The target is an SRPBCC domain-containing protein from Cytophagales.

Target sequence: MKTTDDIEKRTLTITRTFDVPRALAWDAWTQPEHIAKWWGPKGMKVSIRKHDFREGGEWEYSMPMPNGQEFMSFGKYSRIVKPELIETSANFVPMTEGVTIVATFADKGDKTDFVFKVIHPTEAYCKQQEDMGFFNGWGSVFEGLSKYLLTLV

Starting minibinder: SAEELRRLLEELSEEDRRGFSGGFLSVYIYVYGGEELELSEEDREELEREIEDMIEAVRRVLRR

In silico complex, binder last:
């Protein structure tokens, strides 16, 4: 139904080189004890409600607030090629819904080339996400991930 | 500031608020609960820089 050109028009891509071997970058993305350290706000506990790391498995992380609000991230893994590719649906309530994340990890010896793609349901939503600081927001997250990874070496 | 961002976010339509990427989730959470979070000085400074990034994005949307 959709062509490659359609998908590219709805995809935003971030690339990074992490100064750690691929195995560590993969572990940080796939093990819940790592995810809890780099995902979510500093000084806040991240509750791992689901982490079924397999194709068809669900993931769900919760960040309840003292004021009664609850922020949730969740999705379903659609494709896993260990240790180089993860594809998952993703929702980041209440900000983002209905995207697909494709993360890839290329072996560069003691470094990892990381590609993070987010496929949006429409071109308009993709444009909106870009206009509203997609690269700044995720850029900050991946700066934090880079720092976290260095604590593991 | 977190107060400024919170006010700006309330000016957005619900559709526009859903335009923020998941990369802003930590900032969003801090803005609505930050007074009750205990952060180190370094962590607070980093978060304030992220807040300014989000403020600029919101202001860009509101200027349309």
């Amino acid at each position: 139904m959709k062509t490659t050109d359609d998908i590219e028009k709805r995809t935003l891509t971030i690339t990074r080189t992490f100064d750690v071997p691929r195995a560590l970058a993969w572990d940080a993305w796939t093990q819940p004890e790592h995810i809890a350290k780099w995902w979510g706000p500093k000084g806040m506990k991240v509750s791992i409600r689901k982490h079924d790391f397999r194709e068809g498995g669900e993931w769900e992380y919760s960040m309840p607030m003292p004021n009664g609000q609850e922020f949730m991230s969740f999705g379903k893994y659609s494709r896993i090629v260990k240790p180089e590719l993860i594809e998952t649906s993703a929702n980041f309530v209440p900000m983002t819904e209905g995207v697909t994340i494709v993360a890839t990890f290329a072996d560069k010896g003691d470094k990892t080339d990381f590609v993070f793609k987010v496929i949006h349901p429409t071109e308009a939503y993709c444009k909106q996400q870009e206009d509203m600081g997609f690269f700044n927001g995720w850029g900050s997250v991946f700066e934090g991930l880079s720092k976290y990874l260095l604590t593991l070496v | 500031s977190a107060e400024e961002l919170r006010r700006l976010l309330e000016e957005l339509s619900e559709e526009d608020r859903r335009g923020f990427s998941g990369g802003f989730l930590s900032v969003y959470i801090y803005v609505y609960g930050g007074e009750e979070l205990e952060l180190s000085e370094e962590d607070r400074e980093e978060l304030e820089r992220e807040i300014e990034d989000m403020i600029e994005a919101v202001r860009r949307v509101l200027r349309r």

Nothing was tested at the bench, so every structure and every effect on binding here is a computed prediction.

## Mutant 1

Alanine in place of the binder's Gly22 and isoleucine in place of Ala57 had a favorable predicted effect on binding. Loop residue 22 kept its backbone hydrogen bond to target Thr96, and its new methyl reached target Phe92 and Trp138. Ile57, in helix 4, offered more nonpolar surface to the same partner, target Met132. Either could have helped through hydrophobic burial. This mutant became the parent.

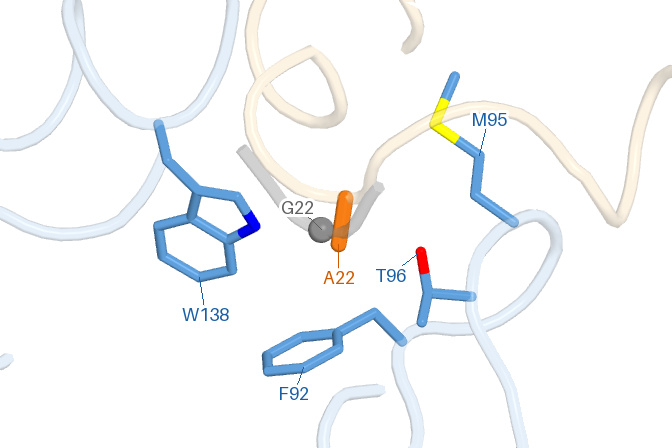
Alanine in place of Gly22 near target Phe92, Thr96 and Trp138, with the old side chain gray, the new one orange and target residues blue. In every panel, a dashed line is a polar contact in that particular model; the text follows the consensus of the predictions, so the two can differ.

## Mutant 2

Relative to the parent, isoleucine in place of Phe20, serine in place of Tyr28 and phenylalanine in place of Ile29 made a poorer predicted binder. In helix 3, Ser28 still touched target Phe71 but lost target Pro94 and Met95, while Phe29 traded target Met63 for Pro66. Loop residue 20 lost its backbone hydrogen bond to target Gln129. A small polar serine plausibly covered that greasy patch poorly, though the replacements were not separated.

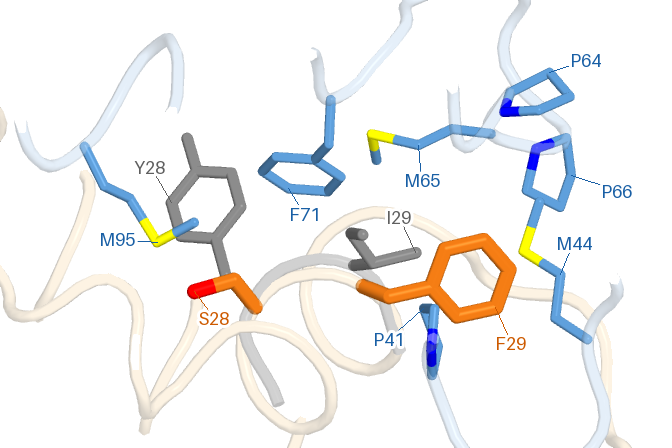
Phenylalanine in place of Ile29 and serine in place of Tyr28, with target Pro41, Met65, Phe71 and Met95.

## Mutant 3

With the parent as the baseline, glutamine in place of Glu15, tyrosine in place of Phe20 and lysine in place of Leu25 lowered predicted affinity. Gln15, in helix 2, kept the backbone hydrogen bond to target Gln128, but Tyr20 lost the one to target Thr96. Lys25, in helix 3, left target Met95 for Trp39 and Phe71. It hydrogen-bonded to that tryptophan's backbone, which may not have repaid moving a charge into nonpolar surroundings.

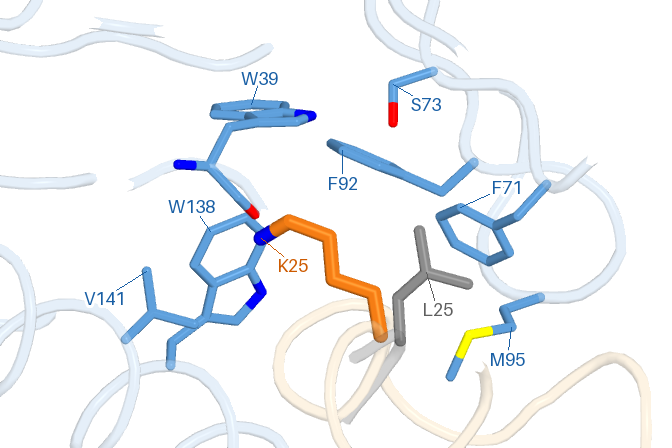
Lysine in place of Leu25 among target Trp39, Phe71 and Met95.

## Mutant 4

Next came methionine in place of Ala22 and valine in place of Gly23. Predicted binding was greatly diminished. Met22 reached target Trp39 and Met63 but gave up target Trp138 and the Thr96 hydrogen bond. Val23 pressed against target Gly137 and Val141, which glycine had only grazed. Binder residues 18, 20 and 21 also lost backbone hydrogen bonds, suggesting that the added bulk unseated the loop.

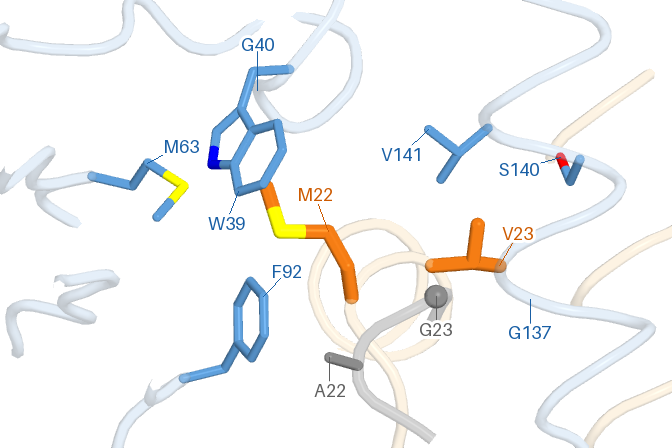
Methionine in place of Ala22 and valine in place of Gly23, with target Trp39, Phe92, Gly137 and Val141.

## Mutant 5

The model suggested that methionine in place of Leu25, phenylalanine in place of Tyr28 and phenylalanine in place of Glu46 left recognition about the same. Met25 spread from target Met95 to Trp39, Met63, Phe71 and Phe92, and Phe28 retained target Phe71 and Met95. In helix 4, Phe46 swapped salt bridges with target Lys42 and Lys147 for contact with target Ser140 and Glu143. Gains and losses may have cancelled, and the parent stayed.

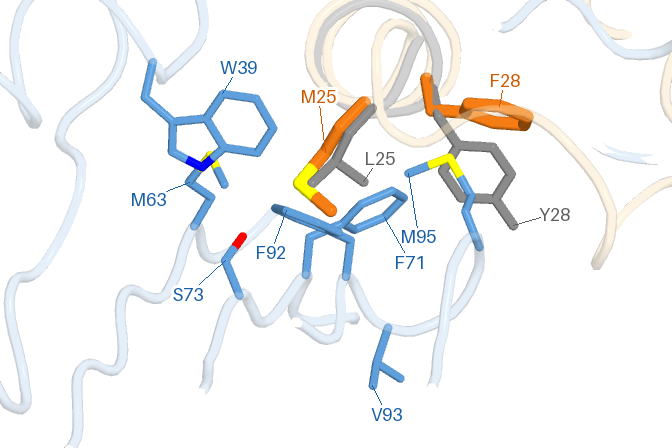
Methionine in place of Leu25 and phenylalanine in place of Tyr28, with target Trp39, Phe71, Phe92 and Met95.

## Mutant 6

For asparagine in place of Gly23, lysine in place of Leu37 and lysine in place of Glu42, the predicted effect was strongly unfavorable. The model could not place this binder reliably, so only the old contacts offer clues. Gly23 had lain beside target Gly137, Trp138 and Val141, loop residue Leu37 against target Met44, and Glu42 of helix 4 in a salt bridge with target Lys147. Crowding, lost hydrophobic contact and charge repulsion are all candidates.

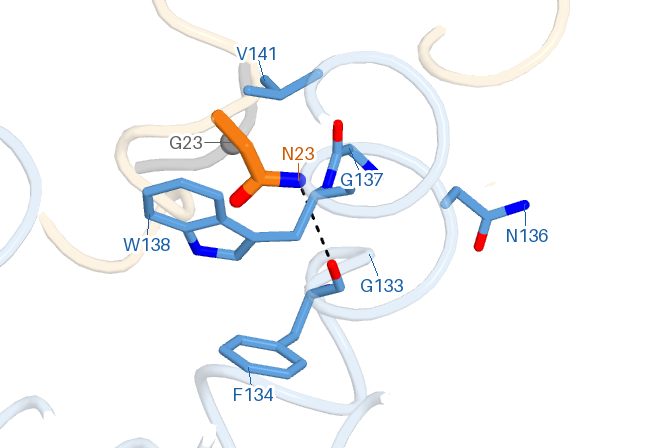
Asparagine in place of Gly23 near target Gly137, Trp138 and Val141.

## Mutant 7

Compared with the parent, glutamate in place of Tyr32, leucine in place of Glu46 and proline in place of Asp53 gave a far poorer predicted binder, again without a trustworthy pose. Tyr32, in helix 3, had made a backbone hydrogen bond to target Asn67. Leucine could not make Glu46's salt bridges, but mutant 5 had tolerated losing those. I would suspect Pro53, since Asp53 only brushed target Asn136 and proline could disrupt helix 4 itself.

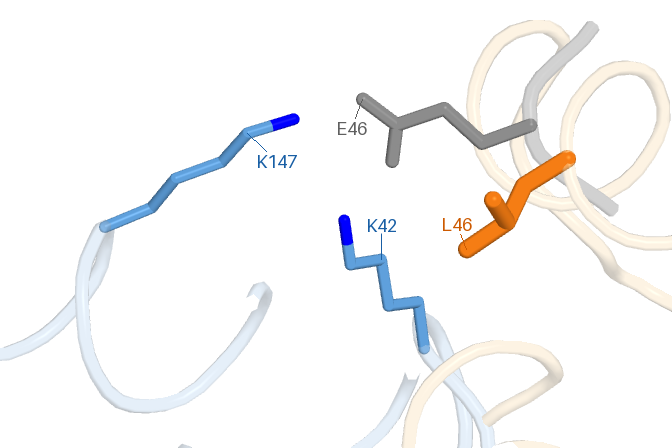
Leucine in place of Glu46 near target Lys42 and Lys147, with the mutant laid onto the parent's pose.

## Mutant 8

Valine in place of Ala22, tyrosine in place of Gly23 and isoleucine in place of Gly33 took predicted affinity far below the parent's. Tyr23 made extensive contacts, including hydrogen bonds to target Thr96 and Gln129, but the binder shifted. Val22 left target Phe92, Trp138 and Thr96 for Phe71 and Met95, while Ile33, in helix 3, hardly engaged. The loop apparently could not hold larger residues in its original position.

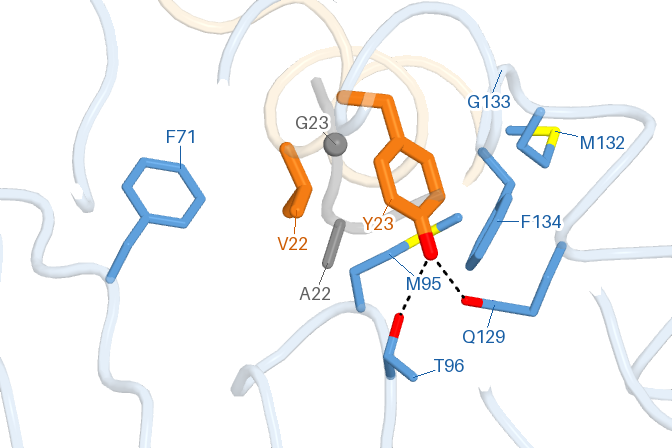
Tyrosine in place of Gly23 and valine in place of Ala22, with target Phe71, Met95, Thr96 and Gln129.

## Mutant 9

This mutant had isoleucine in place of Phe20, arginine in place of Tyr32 and aspartate in place of Glu50. Predicted binding was enhanced. Ile20 lost target Met132 but kept target Met95 and its backbone hydrogen bonds, while Arg32 lost the bond to target Asn67. In helix 4, the shorter Asp50 hydrogen-bonded to target Ser140, which glutamate had simply rested against. Binder Ser21 also gained a bond to target Trp138, and binder Arg18 one to target Gln129. Better polar pairing may explain the gain, and all three replacements went into the new parent.

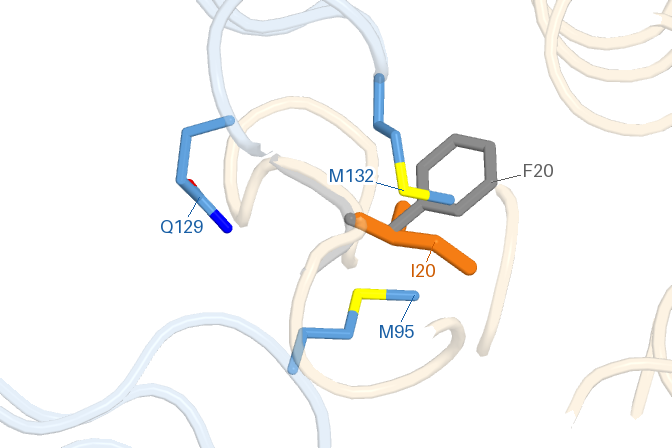
Isoleucine in place of Phe20 beside target Met95, Gln129 and Met132.

## Mutant 10

According to the model, tryptophan in place of Gly19, valine in place of Ala22 and threonine in place of Ile57 severely hindered recognition. Trp19, in helix 2, added contact with target Tyr125, Gln128 and Met132, and Thr57 still met that methionine. Val22 touched more nonpolar residues than alanine had, but both it and binder Ile20 lost their hydrogen bonds to target Thr96. Once more, bulk seemed to cost the loop its seating.

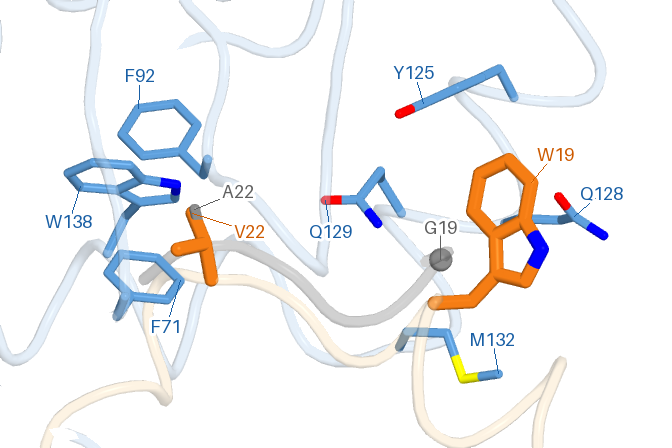
Valine in place of Ala22 and tryptophan in place of Gly19, with target Phe92, Tyr125, Gln128 and Trp138.

## Mutant 11

Alanine in place of Leu39 together with valine in place of Ile57 was predicted to be unfavorable for binding. Loop residue Leu39 had leaned on target Lys42, whereas alanine found no lasting partner. Val57 kept target Met132 and added Gly133. The lost contact at 39 is the more visible explanation, since a lysine's long stem offers useful nonpolar surface.

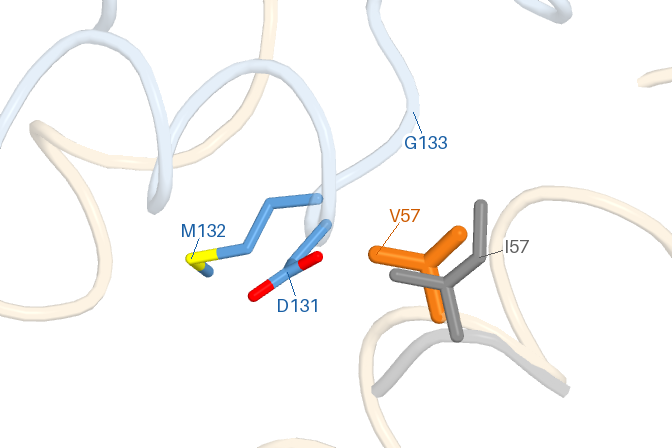
Valine in place of Ile57 near target Asp131, Met132 and Gly133.

## Mutant 12

Relative to the parent, valine in place of Tyr28 and serine in place of Arg32 made a roughly equivalent predicted binder. Val28 lost target Pro94 but, unlike the earlier serine there, held both target Phe71 and Met95, so a ring seemed unnecessary. Ser32 restored the backbone hydrogen bond to target Asn67, which arginine had only skimmed. Neither replacement was kept.

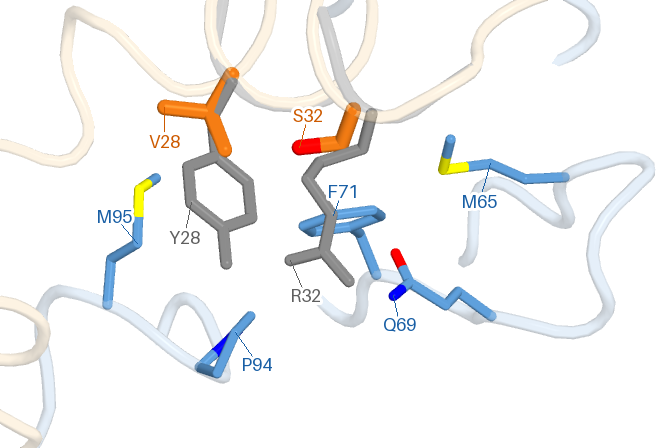
Valine in place of Tyr28 and serine in place of Arg32, with target Met65, Gln69, Phe71 and Met95.

## Mutant 13

Against the parent baseline, leucine in place of Ser21 and threonine in place of Asp53 sharply lowered predicted affinity. Loop residue Ser21 had hydrogen-bonded to target Trp138 and the Met132 backbone while touching target Gly133 and Phe134. Leucine exchanged all of this for target Met95, and the pose moved. Thr53 gave up only a marginal contact, so I would point to the lost serine as an anchor.

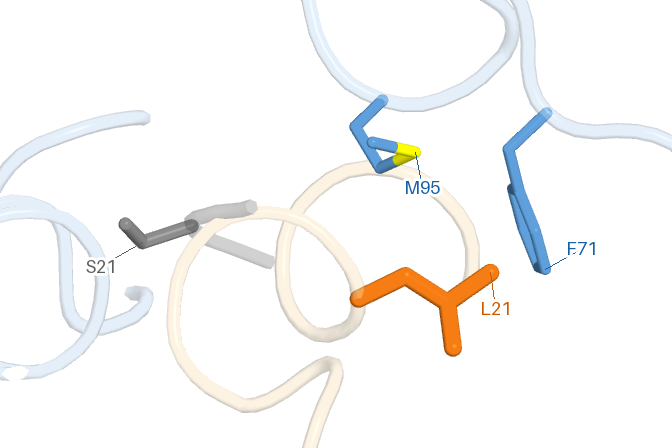
Leucine in place of Ser21 near target Phe71 and Met95, with the parent laid onto the new pose.

## Mutant 14

Here the replacements were arginine in place of Ser26 and glutamate in place of Asp43. Predicted binding was essentially unaffected, and the parent stayed. Arg26, in helix 3, lay against target Gly40 and Pro41 without serine's hydrogen bond to the Gly40 backbone. Glu43, in helix 4, still touched target Lys42 but lost the salt bridge. Neither polar link appeared essential.

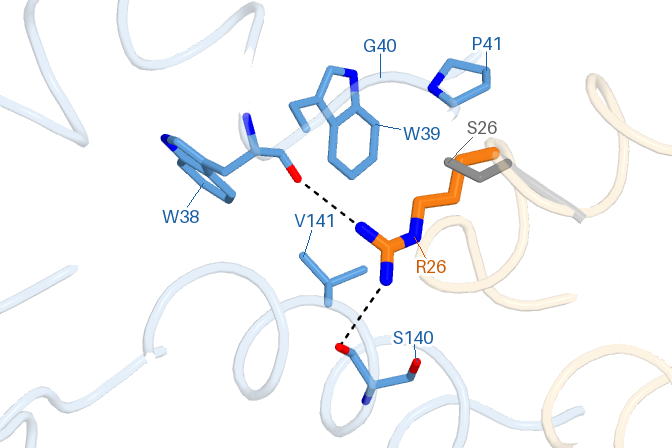
Arginine in place of Ser26 beside target Gly40 and Pro41.

## Mutant 15

The model indicated that valine in place of Ser21 and methionine in place of Ile29 badly hindered recognition. Val21 kept the backbone bond to target Met132 but, lacking a hydroxyl, lost the one to target Trp138. Met29 made no persistent contact where isoleucine had covered target Pro41, Met44, Met63, Met65 and Phe71. Two anchors weakened together, so either could be responsible.

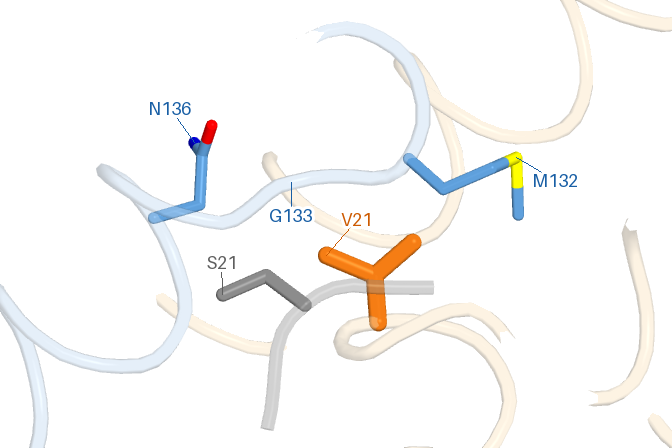
Valine in place of Ser21 near target Met132, Gly133 and Asn136, with the parent laid onto the new pose.

## Mutant 16

Serine in place of Phe24, valine in place of Ile29 and phenylalanine in place of Gly33 had a favorable predicted effect. Loop residue 24 largely withdrew from target Gly133, Asn136 and Gly137, and Val29 kept target Pro41, Met44 and Met65 while losing Met63 and Phe71. Phe33 covered target Met65, Pro66 and Asn67, a surface glycine had scarcely reached, and binder Leu25 gained target Pro41 and Phe71. This repacking of helix 3 may have outweighed the backbone hydrogen bonds lost at binder residues 18 and 20. The mutant became the parent.

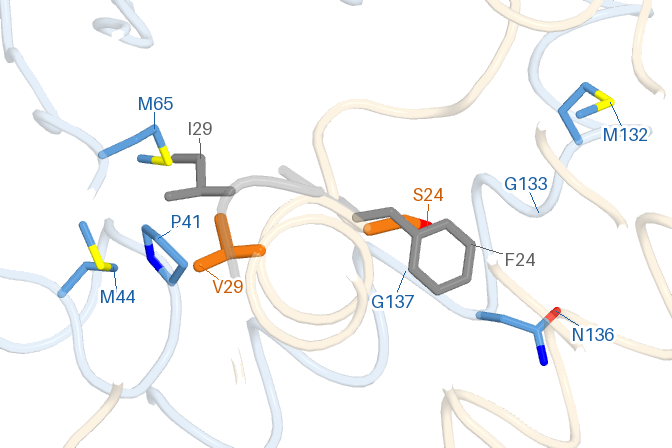
Valine in place of Ile29 and serine in place of Phe24, with target Pro41, Met44, Met65 and Gly137.

## Mutant 17

Next to this parent, methionine in place of Asp16, isoleucine in place of Val29 and methionine in place of Leu37 gave a poorer predicted binder. Residue 16, in helix 2, remained marginal, and Met37 touched target Met44 as leucine had. Ile29 lost that methionine despite being larger. Valine may fit better alongside binder Phe33, but these small contact changes explain little.

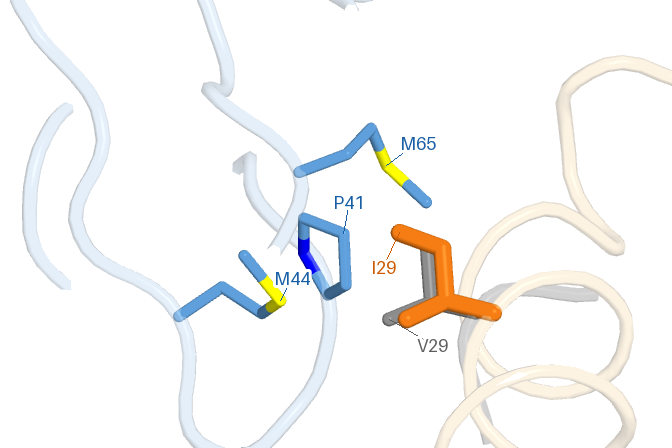
Isoleucine in place of Val29 with target Pro41, Met44 and Met65.

## Mutant 18

Glutamate in place of Asp53 and serine in place of Arg63 kept predicted affinity near the parent's. The longer Glu53 reached target Asn136 with a hydrogen bond, while residue 63, also in helix 4, had no stable target contact either way. Binder Ile20 lost target Met132, perhaps offsetting the new bond. Neither replacement was carried forward.

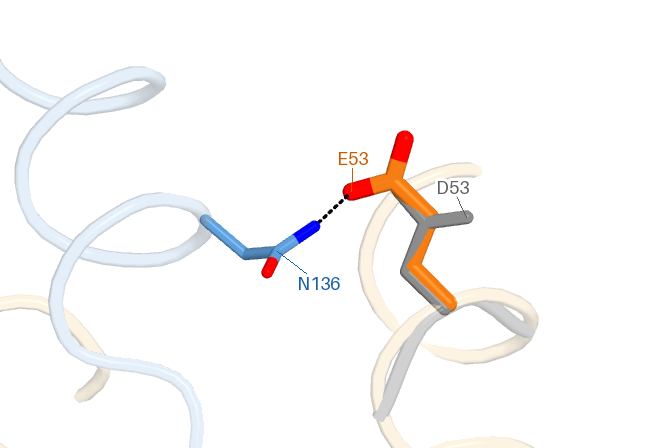
Glutamate in place of Asp53 beside target Asn136.

## What the predictions favor

The best design was mutant 16, predicted to bind far better than the start and with a confidently modelled interface. It carried Ile20, Ala22, Ser24, Val29, Arg32, Phe33, Asp50 and Ile57.

Final sequence: SAEELRRLLEELSEEDRRGISAGSLSVYVYVRFGEELELSEEDREELERDIEDMIEIVRRVLRR

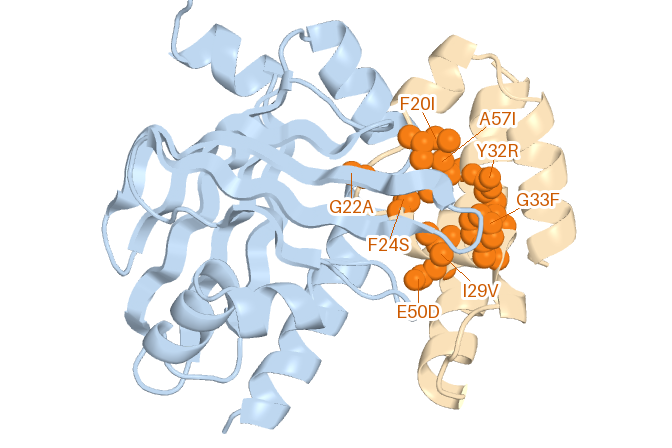
The final complex, with the target pale blue, the binder pale orange and side chains that differ from the start as orange spheres.

Replacements always came in groups, so single-position preferences are inferences. The predictions favor a compact binder loop, with Ser21 hydrogen-bonding to target Trp138, Ala22 meeting target Phe92 and Thr96, and glycine at 23. Every mutant that enlarged one of those three residues fared far worse.

Around the loop, they favor nonpolar binder side chains: Ile20, Leu25 and a hydrophobic residue at 28 near target Met95, Val29 and Phe33 over the target's Pro41, Met44, Met65 and Pro66 patch, Leu39 along target Lys42, and Ile57 on target Met132. On helix 4, Asp50 suits target Ser140, and Glu42 and Glu46 complement the target's lysines, although the salt bridges at 46 seemed replaceable.

The things to avoid are bulk at binder positions 21 to 23, lysine at 25 or 42, and proline within helix 4. Extra contacts were a poor trade in these predictions when they unseated the loop.